# Side-chain swaps in an antibody Fv against 6-carboxy-5,6,7,8-tetrahydropterin synthase

The target is 6-carboxy-5,6,7,8-tetrahydropterin synthase from Nitrospinota.

Target sequence: MYEVYVTTRFSAAHQLRGYDGKYENLHGHNWTASVTVEAKELDEIGVGIDFVELKRMVDDFLSKLDYHNINEVPPFDTQNPSAENIARWLFKQLEAAIDKQHARVKRVEVYETPESGAAYFE

Starting Fv, with each chain numbered sequentially: VH: QVQLVQSGAEVKKPGSSVKVSCKASGYTIGKGDIHWVRQAPGQGLEWMGEIIPKIGFADYNQRFKGRVTITADESTSTAYMELSSLRSEDTAVYYCARMVSLSAYAFDIWGQGTLVTVSS VL: DIVMTQTPLSLSVTPGQPASISCRSSQSFGRPPFDPFFHWYLQKPGQSPQLLIYEVSNRASGVPDRFSGSGSGTDFTLKISRVEAEDVGVYYCMQILSEPYTFGQGTKLEIK

Computed backbone of the complex, before any changes:
């Protein structure tokens, strides 16, 4: 088994909705995302998955968040845009897009700061 | 060619305010955060604050909070920095710079700078 | 606030000789995915700053390969393998790890 990962970034603001109807203030973050994909086999040149294509795919999904208020981007217009929920969302988007015959999405990590992040994996 | 073009030099009296403009050309201002950095004569660089122009979200260095306002107008592709209650210590060159997420938030394009002189 | 401390503050170099500039952070950047929140800028005489090295070690477009960056944790280094006259100016390190974003004091490079 081989693991291949890419790291990318987006700049976005978000606001968490509280249980009592209170909202935290809007906060801007320089987010970091790390995506790990598992490959069982290597191709003819010893590559499990193309880093450039994986990064392009991740960047395409994150472009919906980059320079936005995440609370205005579905599904986060109803679901709180926590690091946990963003990680699960990105995982599910990538899982639907990836060629499952050759690889599977293993883990997505999302950090709002270097000290604060969440991961989603199945 | 991607550029940030700033308004011209200004001479101001203490207690007044100044508004510096930063116009993006060769790209749409909503495709990057705009930051403001100043440099007093013979001194280093000091970060003042930023704006995410697409949503109007601004954040400030606490040293300037209460005196600085950063805004943007997407229709004119222009960001603004206004500094109020000017003091002689605010004499500096003021730069705008674009920050892009893909290069770990580096400032890849800088404006030419705007000299603001505060004197009585 | 994260303090970025550069050494030396001034450097006078004979053309063709190497130069080295250190930048120390008051706070560790921690694990490798966050070391990239560190950049170098060059301000040539009479000009705006320009991006020189991003993400610790990547040269910006048009930057010659005689420039290199390295480091992690709290300690970062910019090296020029062979200084040329066009390298004159002030070099600044910068952290974007935590607001307020801060620069080093600058290192003025001059030709002997």
């Amino acid at each position: 088994m081989y693991e291949v990962y890419v790291t990318t970034r987006f700049s976005a603001a978000h606001q968490l909705r509280g249980y009592d109807g209170k909202y935290e203030n809007l906060h801007g973050h320089n987010w970091t995302a790390s995506v790990t994909v598992e490959a069982k086999e290597l191709d003819e040149i010893g590559v499990g998955i193309d880093f450039v294509e994986l990064k392009r795919m991740v960047d395409d999904f994150l472009s919906k968040l980059d320079y936005h208020n995440i609370n205005e981007v579905p599904p986060f217009d109803t679901q709180n845009p926590s690091a946990e929920n963003i990680a699960r969302w990105l995982f599910k988007q990538l899982e639907a897009a990836i060629d499952k015959q050759h690889a599977r999405v293993k883990r997505v990590e999302v950090y709002e700061t270097p000290e604060s992040g969440a991961a989603y994996f199945e | 060619q991607v550029q940030l073009v700033q308004s011209g030099a200004e001479v101001k009296k203490p207690g007044s305010s100044v508004k510096v403009s930063c116009k993006a050309s060769g790209y749409t201002i909503g495709k990057g955060d705009i930051h403001w950095v100043r440099q007093a004569p013979g001194q280093g660089l000091e970060w003042m604050g930023e704006i995410i122009p697409k949503i109007g979200f601004a954040d400030y260095n606490q040293r300037f909070k209460g005196r600085v306002t950063i805004t943007a107008d997407e229709s004119t592709s222009t960001a603004y920095m206004e500094l109020s209650s000017l003091r002689s210590e605010d004499t500096a060159v003021y730069y705008c710079a674009r920050m892009v997420s893909l290069s770990a938030y580096a400032f890849d394009i800088w404006g030419q700078g705007t000299l603001v002189t505060v004197s009585s | 606030d994260i303090v970025m401390t550069q050494t030396p503050l001034s450097l006078s170099v004979t053309p063709g000789q190497p130069a080295s500039i250190s930048c120390r952070s008051s706070q560790s950047f921690g694990r490798p995915p966050f070391d990239p929140f560190f950049h170098w800028y060059l301000q040539k005489p009479g000009q705006s700053p320009q991006l020189l090295i991003y993400e610790v070690s990547n040269r910006a477009s048009g930057v010659p390969d005689r420039f290199s960056g390295s480091g992690s944790g709290t300690d970062f280094t910019l090296k020029i393998s062979r200084v040329e006259a066009e390298d004159v100016g002030v070099y600044y390190c910068m952290q974007i790890l935590s607001e307020p974003y801060t620069f080093g004091q600058g290192t003025k490079l001059e030709i002997k």

Every structure here is predicted, and every binding outcome is inferred from those structures rather than measured.

## The light-chain loops

The first mutant is light Phe34Trp/Leu97Val. In the starting design, which serves as the parent sequence, light Phe34 lies against target Thr32, Tyr111 and Pro114, and light Leu97 also meets Pro114. In the prediction, the pair appears to have no appreciable effect on binding, and it is not kept. Valine still reaches target Pro114, while tryptophan trades that residue for target Thr7 and Ser34. Light Gln27 loses its hydrogen bond to target Glu115, so gains and losses may cancel.

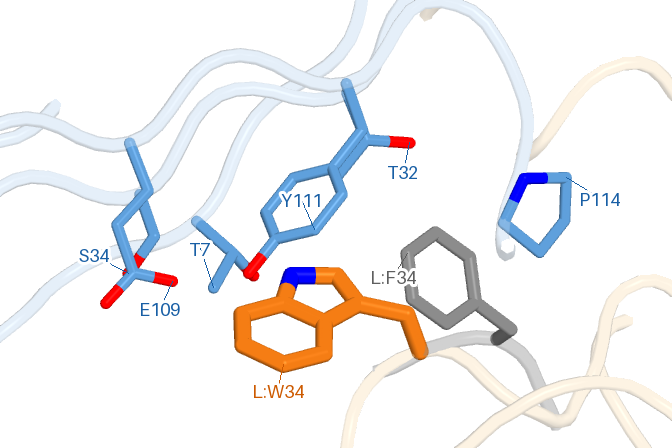
Light Phe34Trp, with the old side chain in gray, the new one in orange and target residues, including Thr7, Thr32, Tyr111 and Pro114, in blue. In every panel, a dashed line is a polar contact in that particular model; a bond that most other predictions lack is treated as absent in the text.

Light Phe37Asn replaces a CDR-L1 ring that rests on target Arg9 and Pro114. Predicted affinity decreases relative to the parent sequence, and phenylalanine stays. The mutant cannot be placed reliably on the target, but a small polar amide plausibly covers this surface less well than a ring.

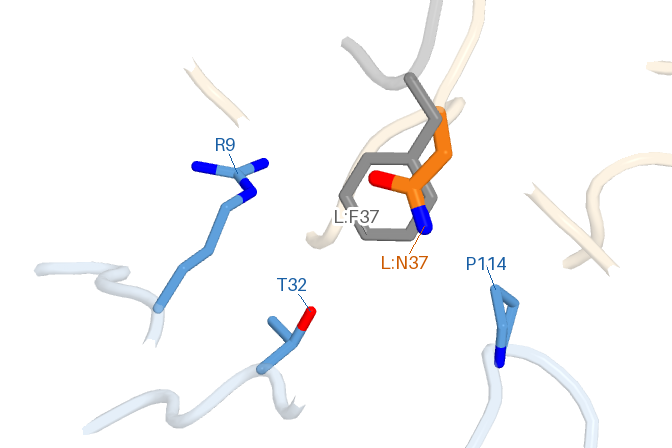
Light Phe37Asn beside target Arg9, Thr32 and Pro114.

## The heavy-chain loops around target Phe10 and Tyr67

Heavy Gly32His adds a side chain in CDR-H1, where glycine only grazes target Tyr67. In a word, the computed result is worse, and glycine is retained. No dependable model of the complex emerges. The loop may lack room for a side chain, or may need glycine's backbone freedom.

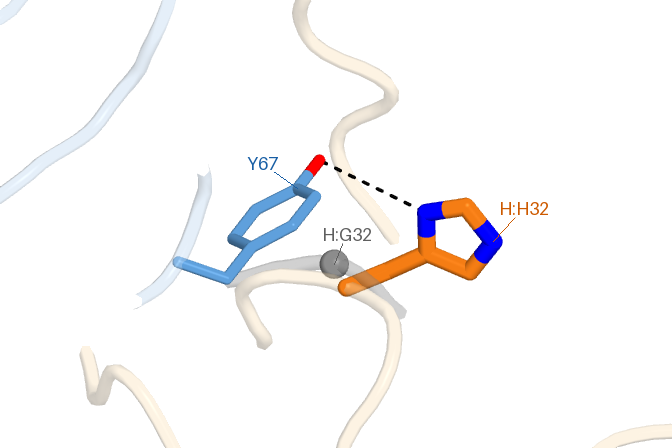
Heavy Gly32His beside target Tyr67.

Heavy Tyr105Phe removes a hydroxyl from CDR-H3. The tyrosine contacts target Arg9, Phe10, Ser11 and Asn30, and hydrogen-bonds to the backbone of target Phe10 and Trp31. When the swap is introduced, predicted binding improves, and this mutant becomes the parent sequence.

The ring keeps target Arg9, Phe10 and Asn30 while giving up the hydrogen bonds. Heavy Ser101 gains a hydrogen bond to target Tyr67, and light Pro33 now meets target Thr32 and bonds through its backbone to Arg9. Light Gln27 and Phe37 let go of target Glu115 and Pro114, respectively. Burying a hydroxyl means stripping away its water, a cost that the tyrosine's bonds perhaps fail to repay.

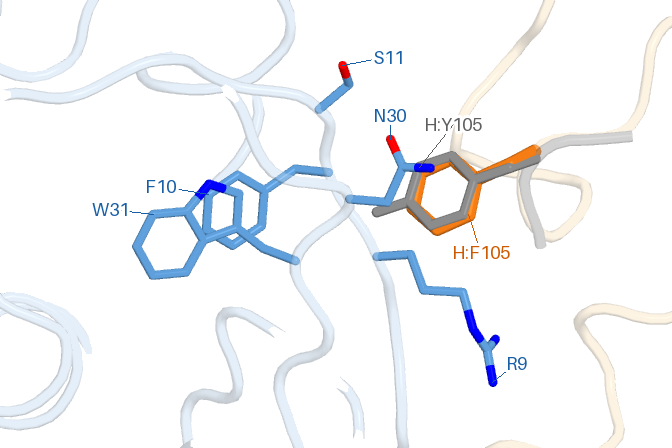
Heavy Tyr105Phe among target Arg9, Phe10, Ser11, Asn30 and Trp31.

Heavy Ser101Tyr alters a CDR-H3 serine that touches target Phe10 and hydrogen-bonds to target Asp66 and Tyr67. The swap appears to impair modelled binding severely and is dropped. The bound arrangement is uncertain, but a site that suits serine probably cannot hold an aromatic ring.

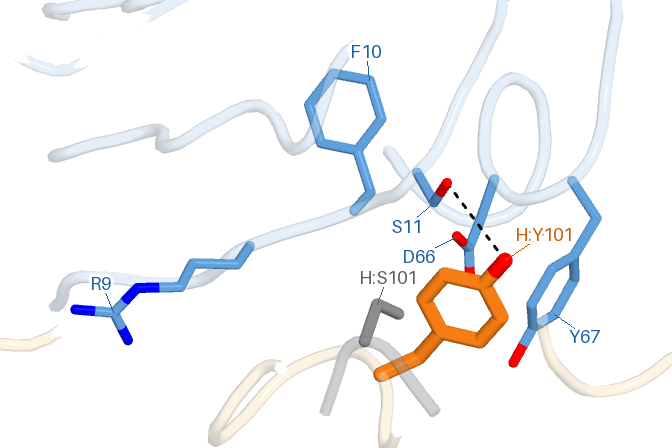
Heavy Ser101Tyr near target Phe10, Asp66 and Tyr67.

Heavy Phe57Tyr/Phe105Trp changes two rings. Heavy Phe57, in CDR-H2, lies along target Leu26, His27 and Gly28, while heavy Phe105 meets target Arg9, Phe10 and Asn30. With the parent sequence as reference, expected affinity falls, so neither swap is carried forward. Both new rings keep the old contacts, with tyrosine adding a hydrogen bond to the target Gly28 backbone and tryptophan reaching target Ser11. Heavy Leu102 gains target Asp59, but light Pro33 loses its bond to target Arg9. This mutant alone cannot show which swap is responsible.

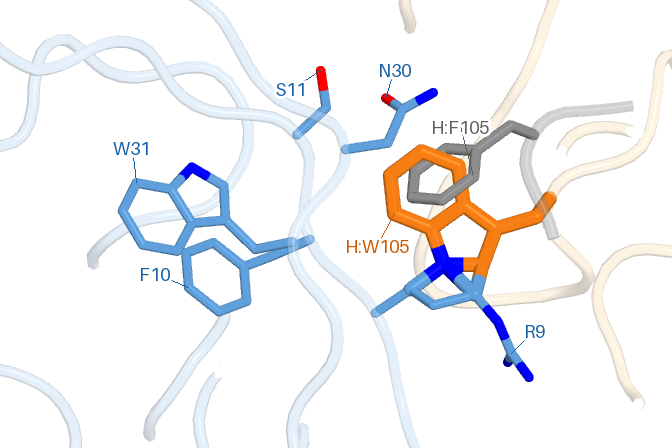
Heavy Phe105Trp, from the paired swap, among target Arg9, Phe10, Ser11 and Asn30.

Heavy Gly32Leu puts a branched hydrocarbon in place of the glycine that skims target Tyr67. The predicted verdict is much worse, and the parent sequence stands. Leucine itself hardly engages Tyr67. Heavy Met99 and Leu102 gain contacts with target Tyr67 and Asp66, but heavy Asp33 loses its hydrogen bond to target Ser11, and light Pro33 leaves target Thr7 and Thr32. Together with the histidine result, this suggests that bulk here disturbs how the Fv sits.

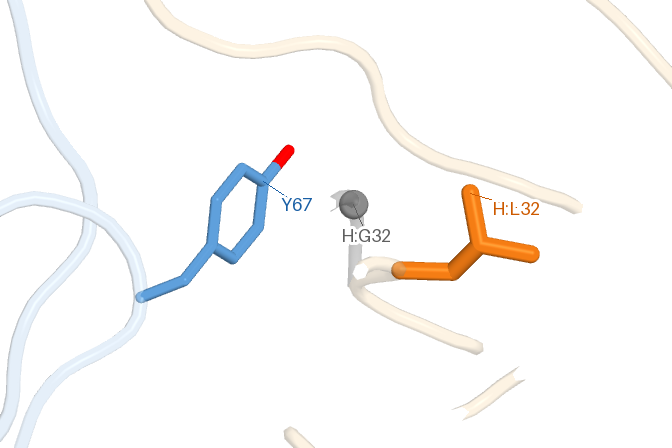
Heavy Gly32Leu beside target Tyr67.

## CDR-H2 and CDR-H3

Heavy Phe57Met exchanges the ring along target Leu26, His27 and Gly28 for a thioether chain. When it enters the parent sequence, computed binding declines, and the swap is set aside. Methionine touches the same residues, so the contacts do not explain the loss. Its flexible chain may cost more to hold still.

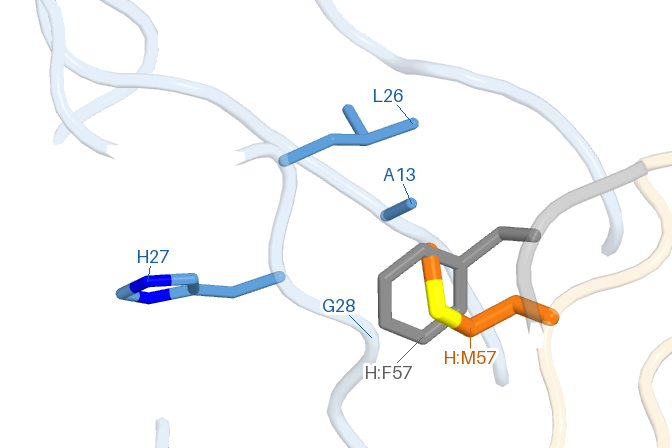
Heavy Phe57Met along target Leu26, His27 and Gly28.

Heavy Phe105Trp, now on its own, enlarges the ring that meets target Arg9, Phe10 and Asn30. It appears to weaken predicted binding and is not kept. Tryptophan retains target Arg9 and Asn30 but loses Phe10, and new contacts from heavy Lys54 and Leu102 do not compensate. Since phenylalanine outperforms both tyrosine and tryptophan, the site seems to prefer a compact, nonpolar ring.

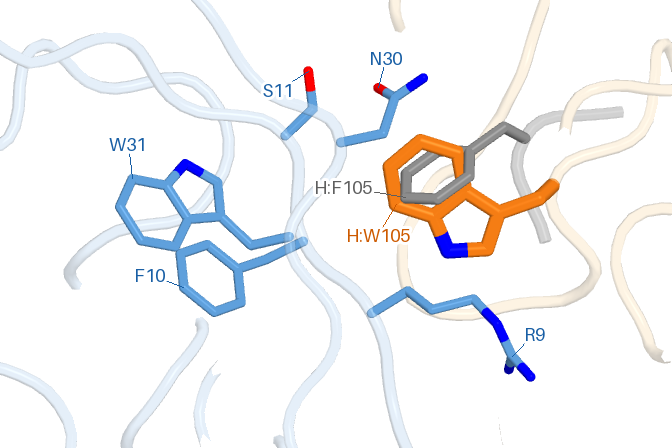
Heavy Phe105Trp among target Arg9, Phe10 and Asn30.

Heavy Ser101Trp places an indole where serine touches target Phe10 and bonds to Asp66 and Tyr67. Modelled affinity drops sharply against the parent sequence, and serine remains. There is no trustworthy structure to inspect, though crowding is a likely cause, as with tyrosine.

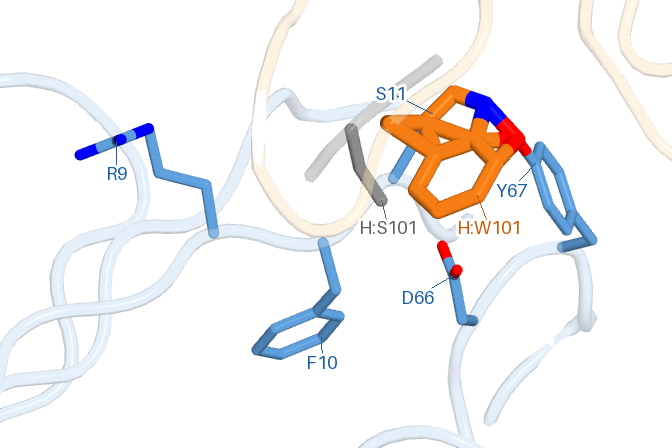
Heavy Ser101Trp near target Phe10, Asp66 and Tyr67.

Heavy Phe57Tyr/Ser103Gly changes the ring on target Leu26, His27 and Gly28, along with a CDR-H3 serine that has no persistent target contact. In a word, the prediction is neutral, and the parent sequence is unchanged. Tyrosine again bonds to the target Gly28 backbone, while glycine finds no lasting partner. Unless the swaps offset each other, the added hydrogen bond is probably worth little.

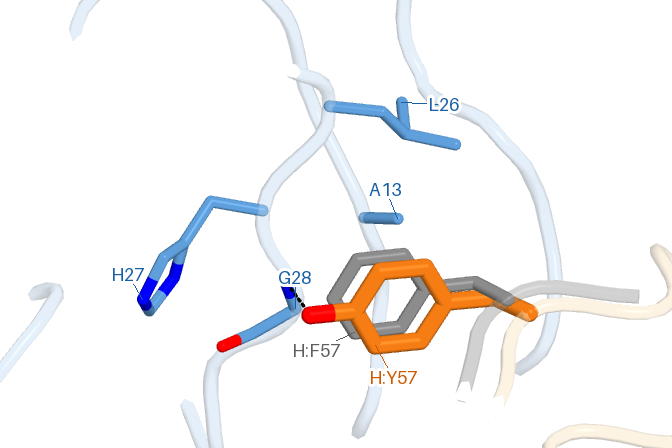
Heavy Phe57Tyr along target Leu26, His27 and Gly28.

Heavy Ser101Glu substitutes a carboxylate for the serine that bonds to target Asp66 and Tyr67 beside Phe10. With this swap in the parent sequence, predicted binding declines steeply, and the mutant is discarded. Its placement on the target is unresolved. Repulsion from target Asp66 may contribute, but the feature shared by every replacement tried here is greater size.

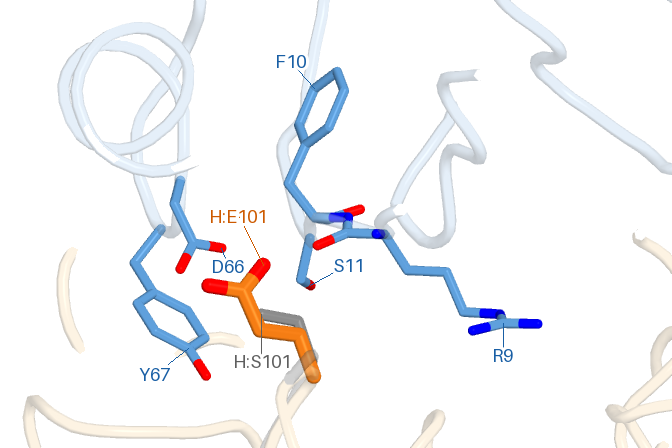
Heavy Ser101Glu near target Phe10, Asp66 and Tyr67.

## CDR-H1, CDR-H2 and CDR-L1

Heavy Asp33Leu/Phe57Leu introduces two leucines. Heavy Asp33 hydrogen-bonds to target Ser11 and leans on Tyr67, while heavy Phe57 covers target Leu26, His27 and Gly28. The pair appears to improve computed binding, and the mutant becomes the parent sequence. Heavy Leu33 keeps target Tyr67 without the hydrogen bond, and heavy Leu57 keeps target Leu26 and His27. Light Phe37 regains target Pro114, while heavy Ser101 slips off target Phe10. A hydrocarbon may be easier than a charge to bury against the target's tyrosine, but neither swap is tested alone, so neither can take the credit.

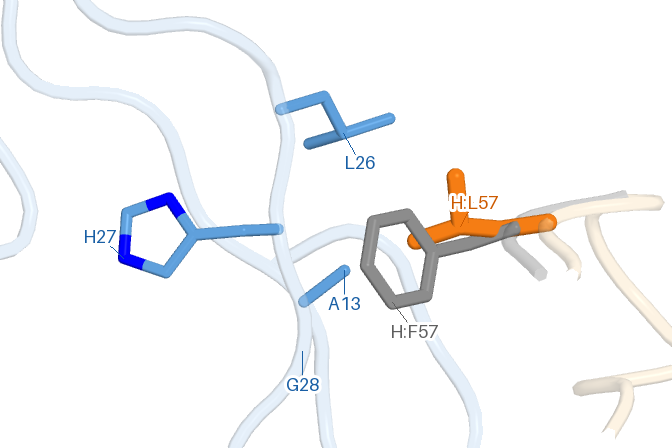
Heavy Phe57Leu along target Leu26, His27 and Gly28.

Light Pro33Ile replaces a CDR-L1 proline that sits on target Thr7 and Thr32 and bonds through its backbone to target Arg9. Predicted affinity increases over the parent sequence, and the swap is kept. Isoleucine loses that bond but holds the threonines and reaches target Tyr111. Heavy Ser101 trades its hydrogen bond to target Asp66 for one to Ser11 and regains Phe10. Heavy Lys54 meets target Tyr67, while light Pro36 leaves target Arg9. The branched side chain probably covers the target's strands more fully, although a change in loop shape may also help.

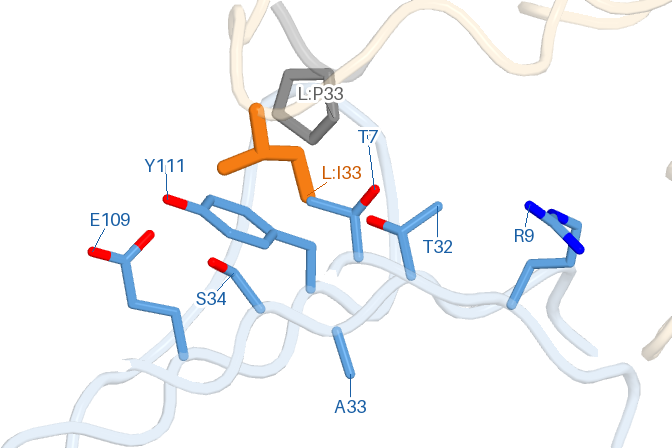
Light Pro33Ile against target Thr7, Arg9, Thr32 and Tyr111.

## The whole interface

The best design carries heavy Asp33Leu/Phe57Leu/Tyr105Phe and light Pro33Ile. Its interface is modelled with confidence, and it is predicted to bind far better than the start.

Final Fv: VH: QVQLVQSGAEVKKPGSSVKVSCKASGYTIGKGLIHWVRQAPGQGLEWMGEIIPKIGLADYNQRFKGRVTITADESTSTAYMELSSLRSEDTAVYYCARMVSLSAFAFDIWGQGTLVTVSS VL: DIVMTQTPLSLSVTPGQPASISCRSSQSFGRPIFDPFFHWYLQKPGQSPQLLIYEVSNRASGVPDRFSGSGSGTDFTLKISRVEAEDVGVYYCMQILSEPYTFGQGTKLEIK

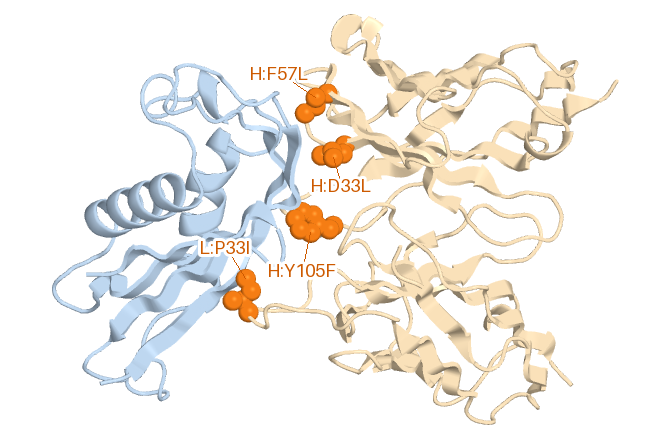
The final complex, with the target in pale blue, the binder in pale orange and side chains that differ from the start as orange spheres.

The predictions favor a CDR-H3 with phenylalanine at heavy 105, against target Arg9, Phe10 and Asn30, and a small, hydrogen-bonding serine at heavy 101, beside target Ser11 and Tyr67. Around these they favor nonpolar side chains: isoleucine at light 33 on target Thr7, Thr32 and Tyr111, and leucines at heavy 33 and 57, supported only as a pair, on target Tyr67 and His27. Polar contacts complete the final model, including a salt bridge from light Glu55 to target Arg9 that no swap tests.

They argue most strongly against large or acidic residues at heavy 101 and against bulk in place of heavy Gly32. Tryptophan at heavy 105, methionine at heavy 57 and asparagine at light 37 are also disfavored. On this surface, a side chain of suitable size and shape is expected to matter more than an extra hydrogen bond.